Side-chain edits to a minibinder against the UPF0235 protein AM324_05585

The target is UPF0235 protein AM324_05585 from Candidatus Thorarchaeota archaeon SMTZ1-83, modelled as this sequence: MEGWMFSLMFRHAVWENKEGTFIRITARPKSKSRELVLSLEDESLVVNLTSPAREGKANTELLKRLSRLLGVSGGRVSLVSGHKSKGKTVFIEGLTAEQVLRILQEVTNDK

The starting design is an 85-residue minibinder: DDEDDEEFEENLRANELLEEIVEELRRESGEADDEDEEEFEYRTEELLIYIYGKYPVKKFRKFVRNGEYKAFKKFVKSELKKAKA

In silico complex, binder last:
Amino acid sequence: MEGWMFSLMFRHAVWENKEGTFIRITARPKSKSRELVLSLEDESLVVNLTSPAREGKANTELLKRLSRLLGVSGGRVSLVSGHKSKGKTVFIEGLTAEQVLRILQEVTNDK
Amino acid sequence: DDEDDEEFEENLRANELLEEIVEELRRESGEADDEDEEEFEYRTEELLIYIYGKYPVKKFRKFVRNGEYKAFKKFVKSELKKAKA
Repeated sequence: MEGWMFSLMFRHAVWENKEGTFIRITARPKSKSRELVLSLEDESLVVNLTSPAREGKANTELLKRLSRLLGVSGGRVSLVSGHKSKGKTVFIEGLTAEQVLRILQEVTNDK
Repeated sequence: DDEDDEEFEENLRANELLEEIVEELRRESGEADDEDEEEFEYRTEELLIYIYGKYPVKKFRKFVRNGEYKAFKKFVKSELKKAKA
């Protein structure tokens, strides 16, 4: 049940093509939480960022922390859209949606 | 470390420029004239997703690293024409 619901919820937040995986992000800047991932929701991964939402600092923090979480180099992480918005889409070159979801499940709901 | 931060910032600059180019070309074509802000962002994102599905990300960085803004815009314009065909 939990795995089925988790997969269904993240079908809209995480999807792949032949080159990698997209992740829909809702960013919460100036968060007091040290944990990057707050929750996985139907349409987005909600993330906590400590940086203010100005001049790309939150974007740099997001990509750097996400690359470390997923175990990929920074050259494989792209901010596809939403550079000035809390709603963002990120692309992870070289990972499948299953690989991304497995990592996200480990840091959110199986605890 | 400082090298990791520079790499992410370089990627972000290329990613931001690509988004700006797609937005600019969509406005120039007139197809976005009747769109509200939410629809404009959604349609622009669709084209960006299409482009990120076809090319290694390092290709976008190369245009920026080489200072080839005009060539980058020409490349994007060609890809948008293919997306509409």

The site spans the target's strands, including Phe22, Arg24, Val77 to Ser81 and Phe91, and a helical patch around Leu63, Lys64 and Gly75. Binder helix 1 runs from that patch to the target's His83 loop, helix 2 lies on the strands, and helix 3 reaches the target's Glu93. All structures and binding effects here are computed, not measured, and may be mistaken.

Trial 1. Val57→Asn replaces a helix 3 residue that rests on the target's Phe91 and Glu93. The predicted effect on binding is null. Asn57 keeps a backbone hydrogen bond to Glu93 and trades the packing for a hydrogen bond to the target's Ser78, apparently an even exchange. The starting design remains the running best.

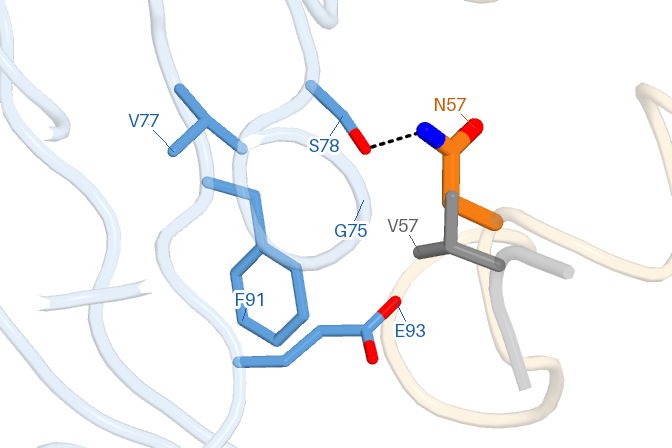
Val57→Asn near the target's Ser78, Phe91 and Glu93, with the old side chain gray, the new one orange and target residues blue. The close-ups each come from a single predicted structure, whose polar contacts are dashed; the description keeps to bonds found in a majority of the models.

Trial 2. Ile49→Ala shortens a helix 2 side chain lying against the target's Phe22. Predicted binding is tentatively unchanged, and the edit is dropped. Alanine still reaches Phe22, while the binder's Tyr52 gains contact with the target's Phe91, which may offset the lost bulk.

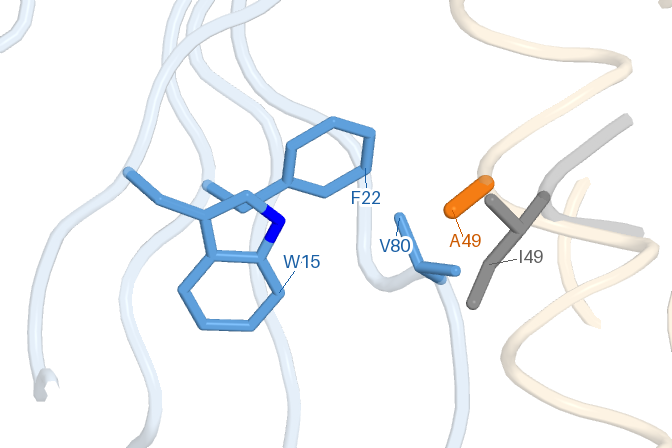
Ile49→Ala with the target's Trp15, Phe22 and Val80.

Trial 3. Phe8→Met is paired with Glu38→Gln. Phe8, in helix 1, contacts the target's Thr60, Leu63, Lys64 and Gly74; Glu38, in helix 2, has no lasting contact. This form is predicted to perform better than the running best and replaces it. Met8 keeps all but Thr60, and Gln38 stays clear of the target. Flexible methionine may fit the patch better than a rigid ring, but neither edit is tested alone.

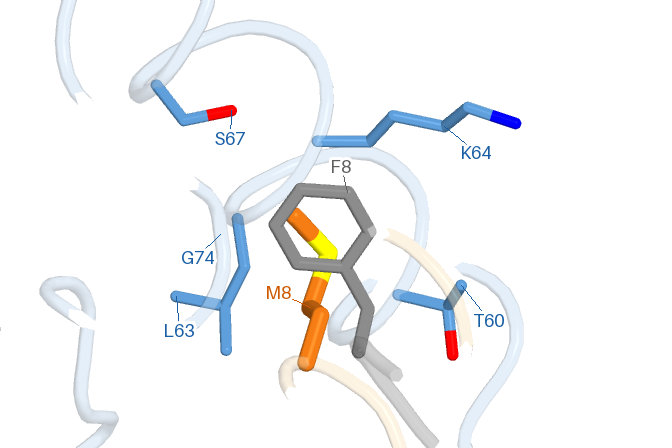
Phe8→Met with the target's Thr60, Leu63, Lys64 and Gly74.

Trial 4. Leu48→Glu puts a charge in helix 2 where leucine covers the target's Val80 and Ser81. Modelled engagement of the target wanes, so Leu48 stays. Glu48 hydrogen-bonds to Ser81 but leaves Val80, and the binder's Glu19 and Glu45 each lose a contact with Ser81. In this background, the new bond seems not to repay those losses.

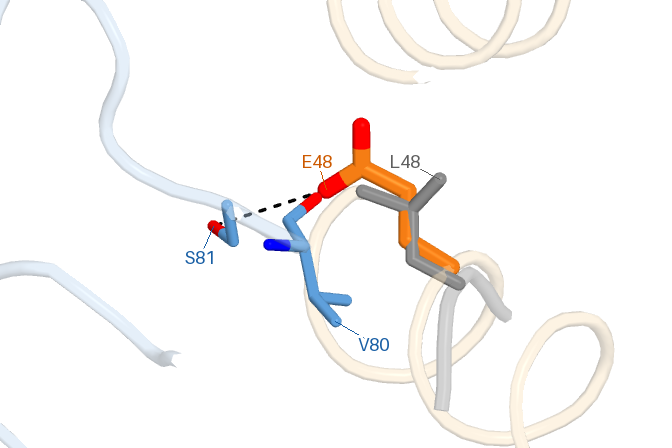
Leu48→Glu with the target's Val80 and Ser81.

Trial 5. Asn15→Gly removes a helix 1 side chain that touches the target's Ser78 and Leu79 and hydrogen-bonds to the Leu79 backbone. Predicted binding comes out stronger than for the running best, and the edit is carried forward. Gly15 only grazes the target's Leu79 and His83, but the binder's Met8 now reaches the target's Val77. Glycine usually costs helix stability; here the space it frees may let the helix settle closer to the strand.

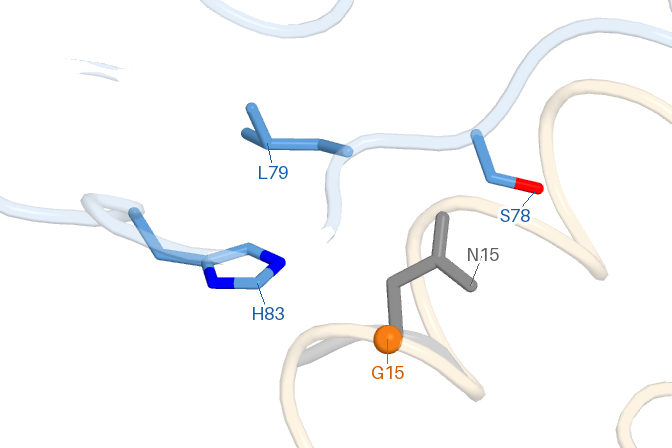
Asn15→Gly with the target's Ser78, Leu79 and His83.

Trial 6. Asp5→Arg and Glu16→Leu alter helix 1, where Asp5 forms a salt bridge with the target's Lys64 and Glu16 leans on the target's His83. The computed interaction matches that of the running best, and neither edit is kept. Arg5 has no stable partner, suggesting that the salt bridge is dispensable. Leu16 preserves both the packing and a hydrogen bond to His83 that uses the binder's backbone and so needs no particular side chain.

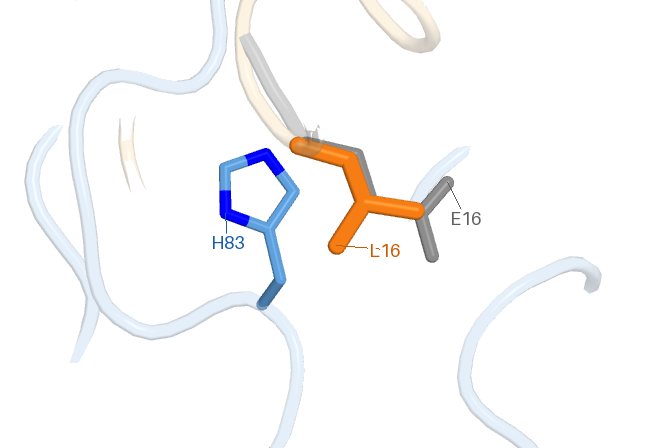
Glu16→Leu with the target's His83.

Trial 7. Asn11→His accompanies Leu48→Val. Asn11, in helix 1, hydrogen-bonds to the target backbone at Gly74, Gly75 and Val77, while Leu48 covers the target's Val80 and Ser81. The predicted effect is strongly unfavorable, and both are discarded. His11 instead touches Gly75 and bonds to the target's Ser78, Val48 retains only Val80, and the binder shifts position. The ring probably cannot reproduce the amide's backbone bonds, although the valine may share the cost.

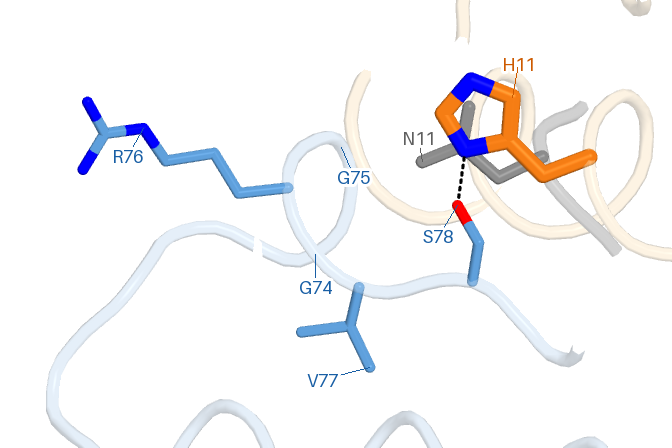
Asn11→His with the target's Gly74, Gly75, Val77 and Ser78.

Trial 8. Glu7→Arg and Glu45→Lys reverse two charges. Glu7, in helix 1, touches the target's Gly75; Glu45, in helix 2, forms a salt bridge with the target's Arg24 and hydrogen-bonds to its Ser81 and Thr89. Predicted binding is tentatively unchanged, leaving the running best in place. Arg7 still touches Gly75, while Lys45 rests on Ser81 with its positive charge close to Arg24. The contacts do not explain why this is tolerated.

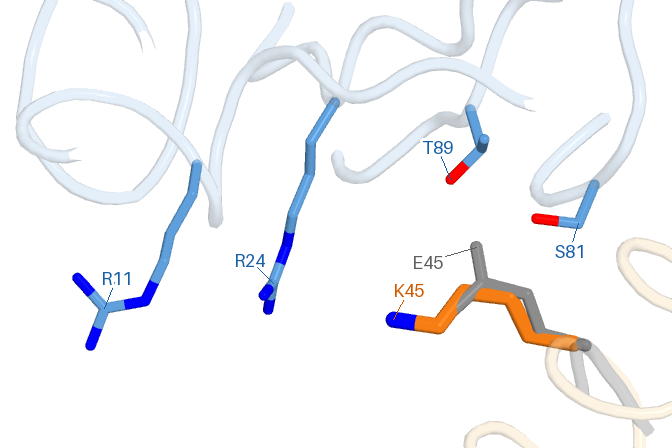
Glu45→Lys with the target's Arg24, Ser81 and Thr89.

Trial 9. Glu16→Tyr and Glu45→Trp put aromatic rings in place of the glutamates facing the target's His83 and Arg24, respectively. This form is predicted to perform on a par with the running best and is not retained. Tyr16 keeps His83 and adds the target's Lys84. Trp45 lies against the target's Met9 and Trp15 and bonds to its Thr89. The added packing may balance the loss of the salt bridge and of the contact between binder Leu48 and target Val80.

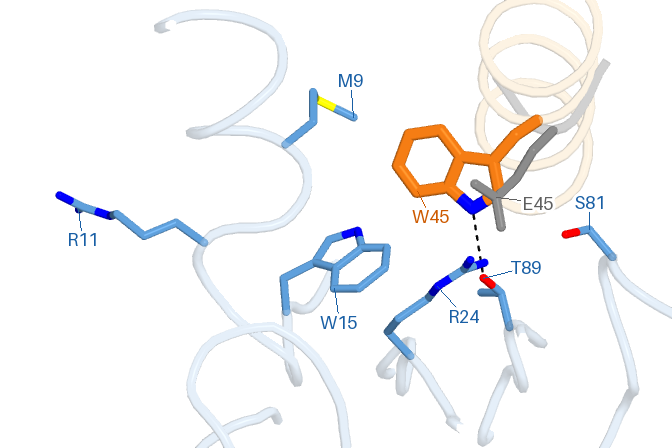
Glu45→Trp with the target's Met9, Trp15, Arg24 and Thr89.

Trial 10. Glu7→Arg is now paired with Ile49→Leu; the original residues touch the target's Gly75 and Phe22, respectively. Modelled engagement persists unchanged, and the pair is set aside. Both contacts survive, and Leu49 also reaches the target's Trp15. Together with the alanine result, this suggests that position 49 accepts nonpolar side chains of varied size.

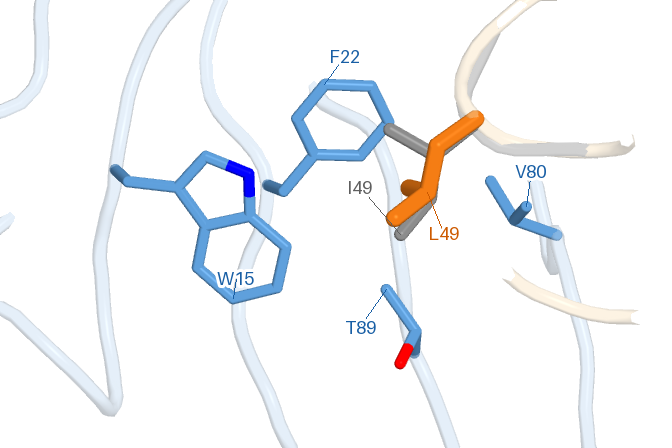
Ile49→Leu with the target's Trp15 and Phe22.

Trial 11. Leu48→His places a polar ring where leucine meets the target's Val80 and Ser81. Predicted binding comes out weaker than for the running best, so leucine stays. His48 touches Val80 and hydrogen-bonds to its backbone, but no longer covers Ser81. The binder's Met8 also loses the target's Val77, and its Glu19 stops packing on Ser81, so the ring may disturb how helix 1 sits.

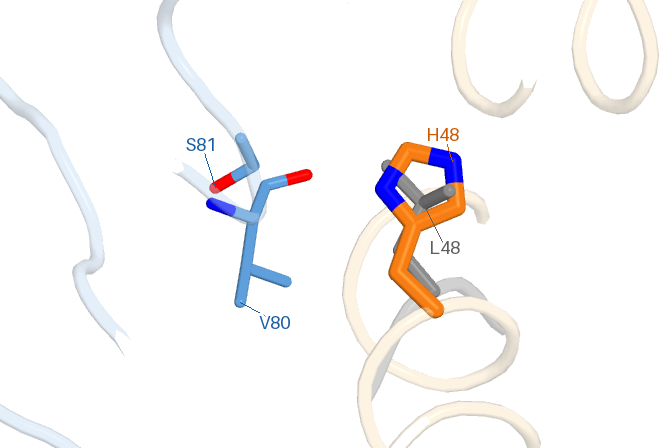
Leu48→His with the target's Val80 and Ser81.

Trial 12. Glu19→Ala is combined with Leu48→Ile. Glu19, in helix 1, contacts the target's Ser81 and hydrogen-bonds to its Gly82–His83 loop; Leu48 covers Val80 and Ser81 on the target. The computed interaction matches that of the running best, which stands. Ala19 scarcely reaches His83, and Ile48 holds Val80 alone. The loop bonds seem to contribute little, and isoleucine appears an adequate nonpolar cover for Val80.

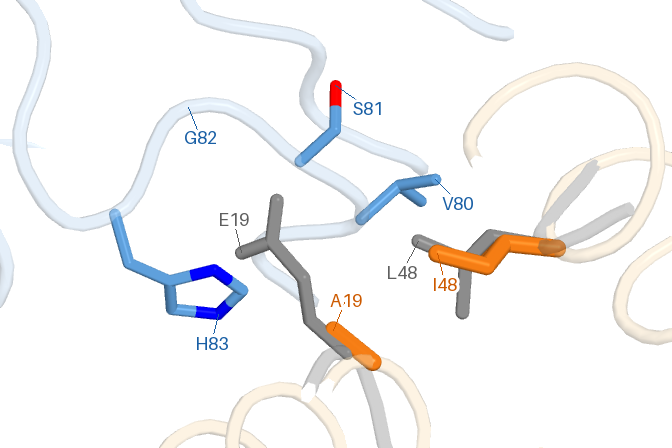
Glu19→Ala and Leu48→Ile with the target's Val80, Ser81, Gly82 and His83.

Trial 13. Asn11→Asp and Leu48→Met change the amide bonded to the target's Gly74, Gly75 and Val77 backbone and the leucine over its Val80 and Ser81. The predicted effect is strongly unfavorable, and neither is kept. Met48 preserves the leucine's contacts, whereas Asp11 has no lasting contact. Aspartate resembles asparagine in shape but cannot donate hydrogen bonds to backbone carbonyls. That makes position 11 the likelier cause, although the edit is not isolated.

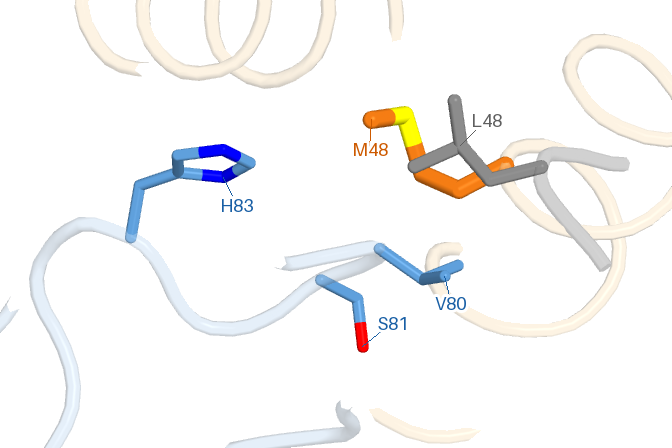
Leu48→Met with the target's Val80, Ser81 and His83.

Trial 14. Met8→Tyr is paired with Tyr52→Phe. Met8 sits against the target's Leu63, Lys64, Gly74 and Val77, and Tyr52, in helix 2, against its Phe22, Ser78, Val80 and Phe91. Predicted binding is sharply reduced, and both edits are rejected. Each new residue keeps these contacts, and Tyr8 adds a hydrogen bond to the target's Ser67, so the contacts do not account for the drop. Crowding at position 8 and loss of the hydroxyl at 52 are both possible causes.

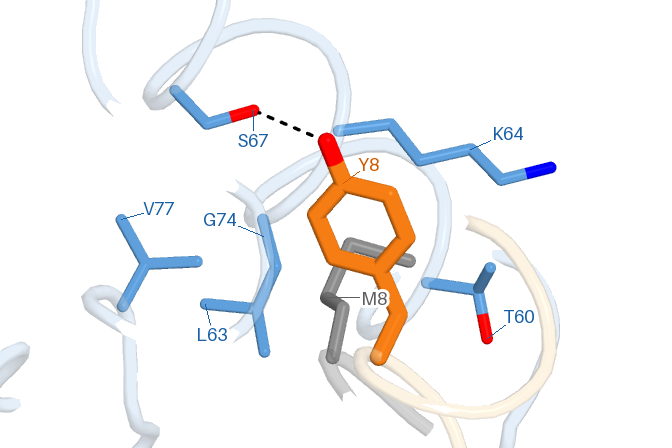
Met8→Tyr with the target's Leu63, Lys64, Ser67, Gly74 and Val77.

Trial 15. Asp5→Gln neutralizes the partner of the target's Lys64, and Val57→Ile enlarges the residue on its Phe91 and Glu93. This form is predicted to perform on a par with the running best and is not carried forward. Gln5 only brushes the target's Thr60 and Lys64, while Ile57 extends to its Arg76 and Ser78. As in earlier trials, neither position appears selective.

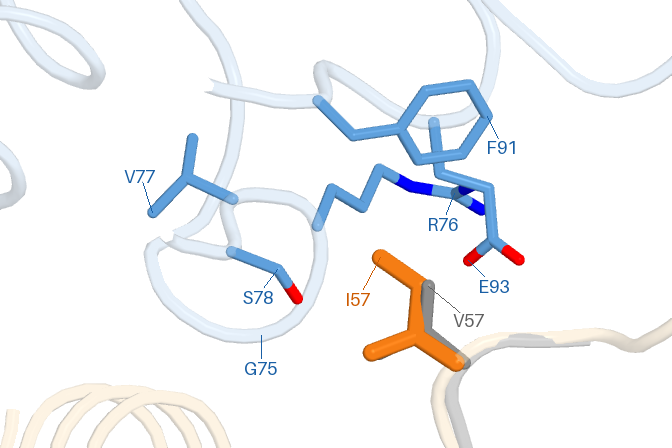
Val57→Ile with the target's Arg76, Ser78, Phe91 and Glu93.

Trial 16. Tyr42→Glu changes a helix 2 residue in marginal contact with the target's Arg11. Modelled engagement persists unchanged, so tyrosine stays. Glu42 forms no stable contact despite its complementary charge, probably because it lies too far toward the rim.

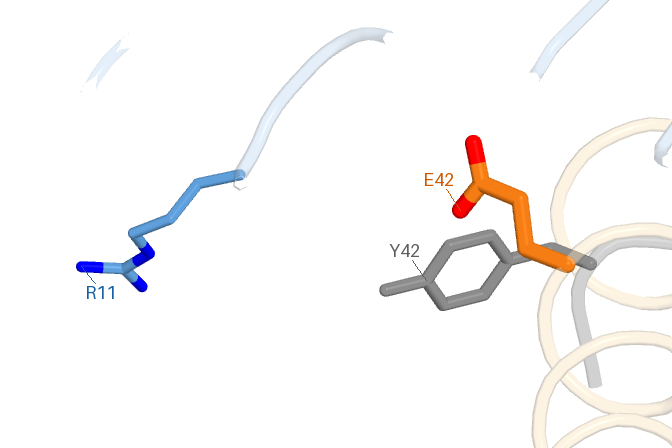
Tyr42→Glu with the target's Arg11.

Trial 17. Glu19→Lys and Glu45→Leu remove the acids bonded to the target's Gly82–His83 loop and to its Arg24, Ser81 and Thr89. Predicted binding comes out about equal to that of the running best, which is retained. Lys19 rests on Ser81, Leu45 meets the target's Met9 and Thr89, and the binder's Tyr42 reaches the target's Phe6. Packing seems able to stand in for these polar bonds.

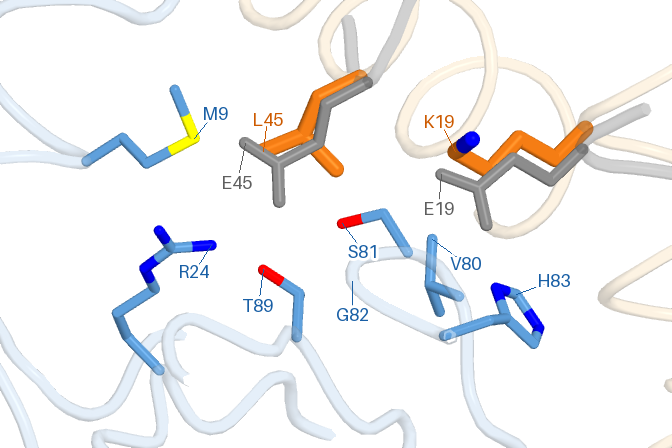
Glu19→Lys and Glu45→Leu with the target's Met9, Arg24, Ser81, His83 and Thr89.

Trial 18. Glu19→Tyr and Leu48→Thr replace the residues spanning the target's Val80 to His83. The computed interaction is weaker than that of the running best, and both are dropped. Tyr19 hardly meets Ser81, Thr48 hardly meets Val80, and the binder's Tyr52 loses the target's Phe22. Since position 19 tolerates alanine and lysine, the small polar threonine is the likelier cause, though the tyrosine's bulk could contribute.

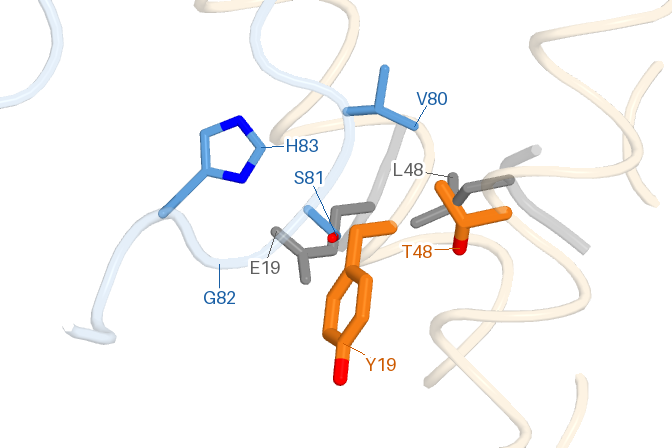
Glu19→Tyr and Leu48→Thr with the target's Val80, Ser81, Gly82 and His83.

Trial 19. Leu48→Glu is repeated, now in the design containing Gly15, where leucine still covers the target's Val80 and Ser81. The predicted effect is null, and the running best stands. This time Glu48 lies against Val80, without the Ser81 hydrogen bond seen in trial 4. Keeping that packing may explain the milder result, but His48 also touches Val80 and fares worse, so contact alone is not sufficient.

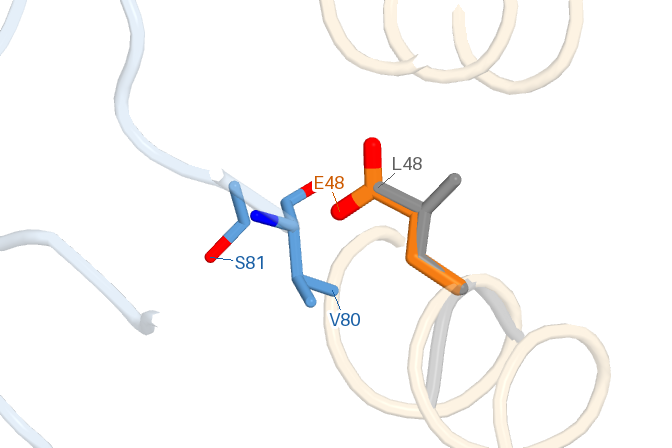
Leu48→Glu in the Gly15 design, with the target's Val80 and Ser81.

The best design overall comes from trial 5 and carries Phe8→Met, Asn15→Gly and Glu38→Gln. It is predicted to bind better than the starting design, with a confidently modelled interface. Its sequence is: DDEDDEEMEENLRAGELLEEIVEELRRESGEADDEDEQEFEYRTEELLIYIYGKYPVKKFRKFVRNGEYKAFKKFVKSELKKAKA

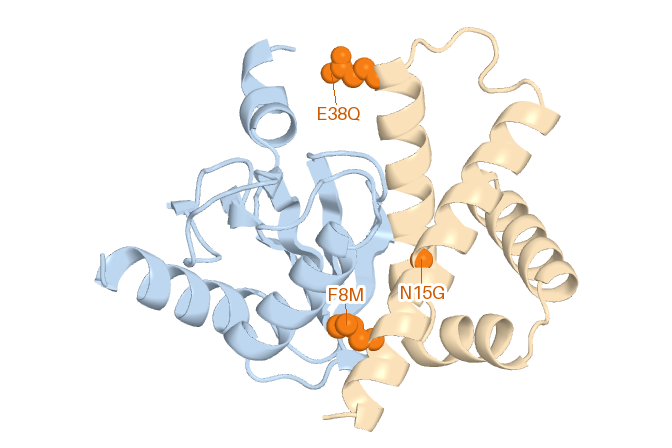
The final complex, with the target pale blue, the binder pale orange and side chains that differ from the start as orange spheres.

The predictions favor a helix 1 that fits closely against the target: flexible, nonpolar methionine at binder position 8, asparagine at 11 to bond with the target's Gly74, Gly75 and Val77 backbone, and glycine at 15 beside the target's Leu79. Only the glycine is supported by an isolated edit. The binder's Leu12, never varied, adds packing on the target's Leu63 and Leu79.

On helix 2, they favor leucine or isoleucine at 48 over the target's Val80, and retention of Tyr52 on the target's Phe22 and Phe91. Binder positions 5, 7, 16, 19, 42, 45, 49 and 57 accept substitutions without predicted gain, and the salt bridges appear optional. The changes to avoid are replacing Asn11, combining Tyr8 with Phe52, and placing polar residues at 48, which are at best neutral in predicted binding.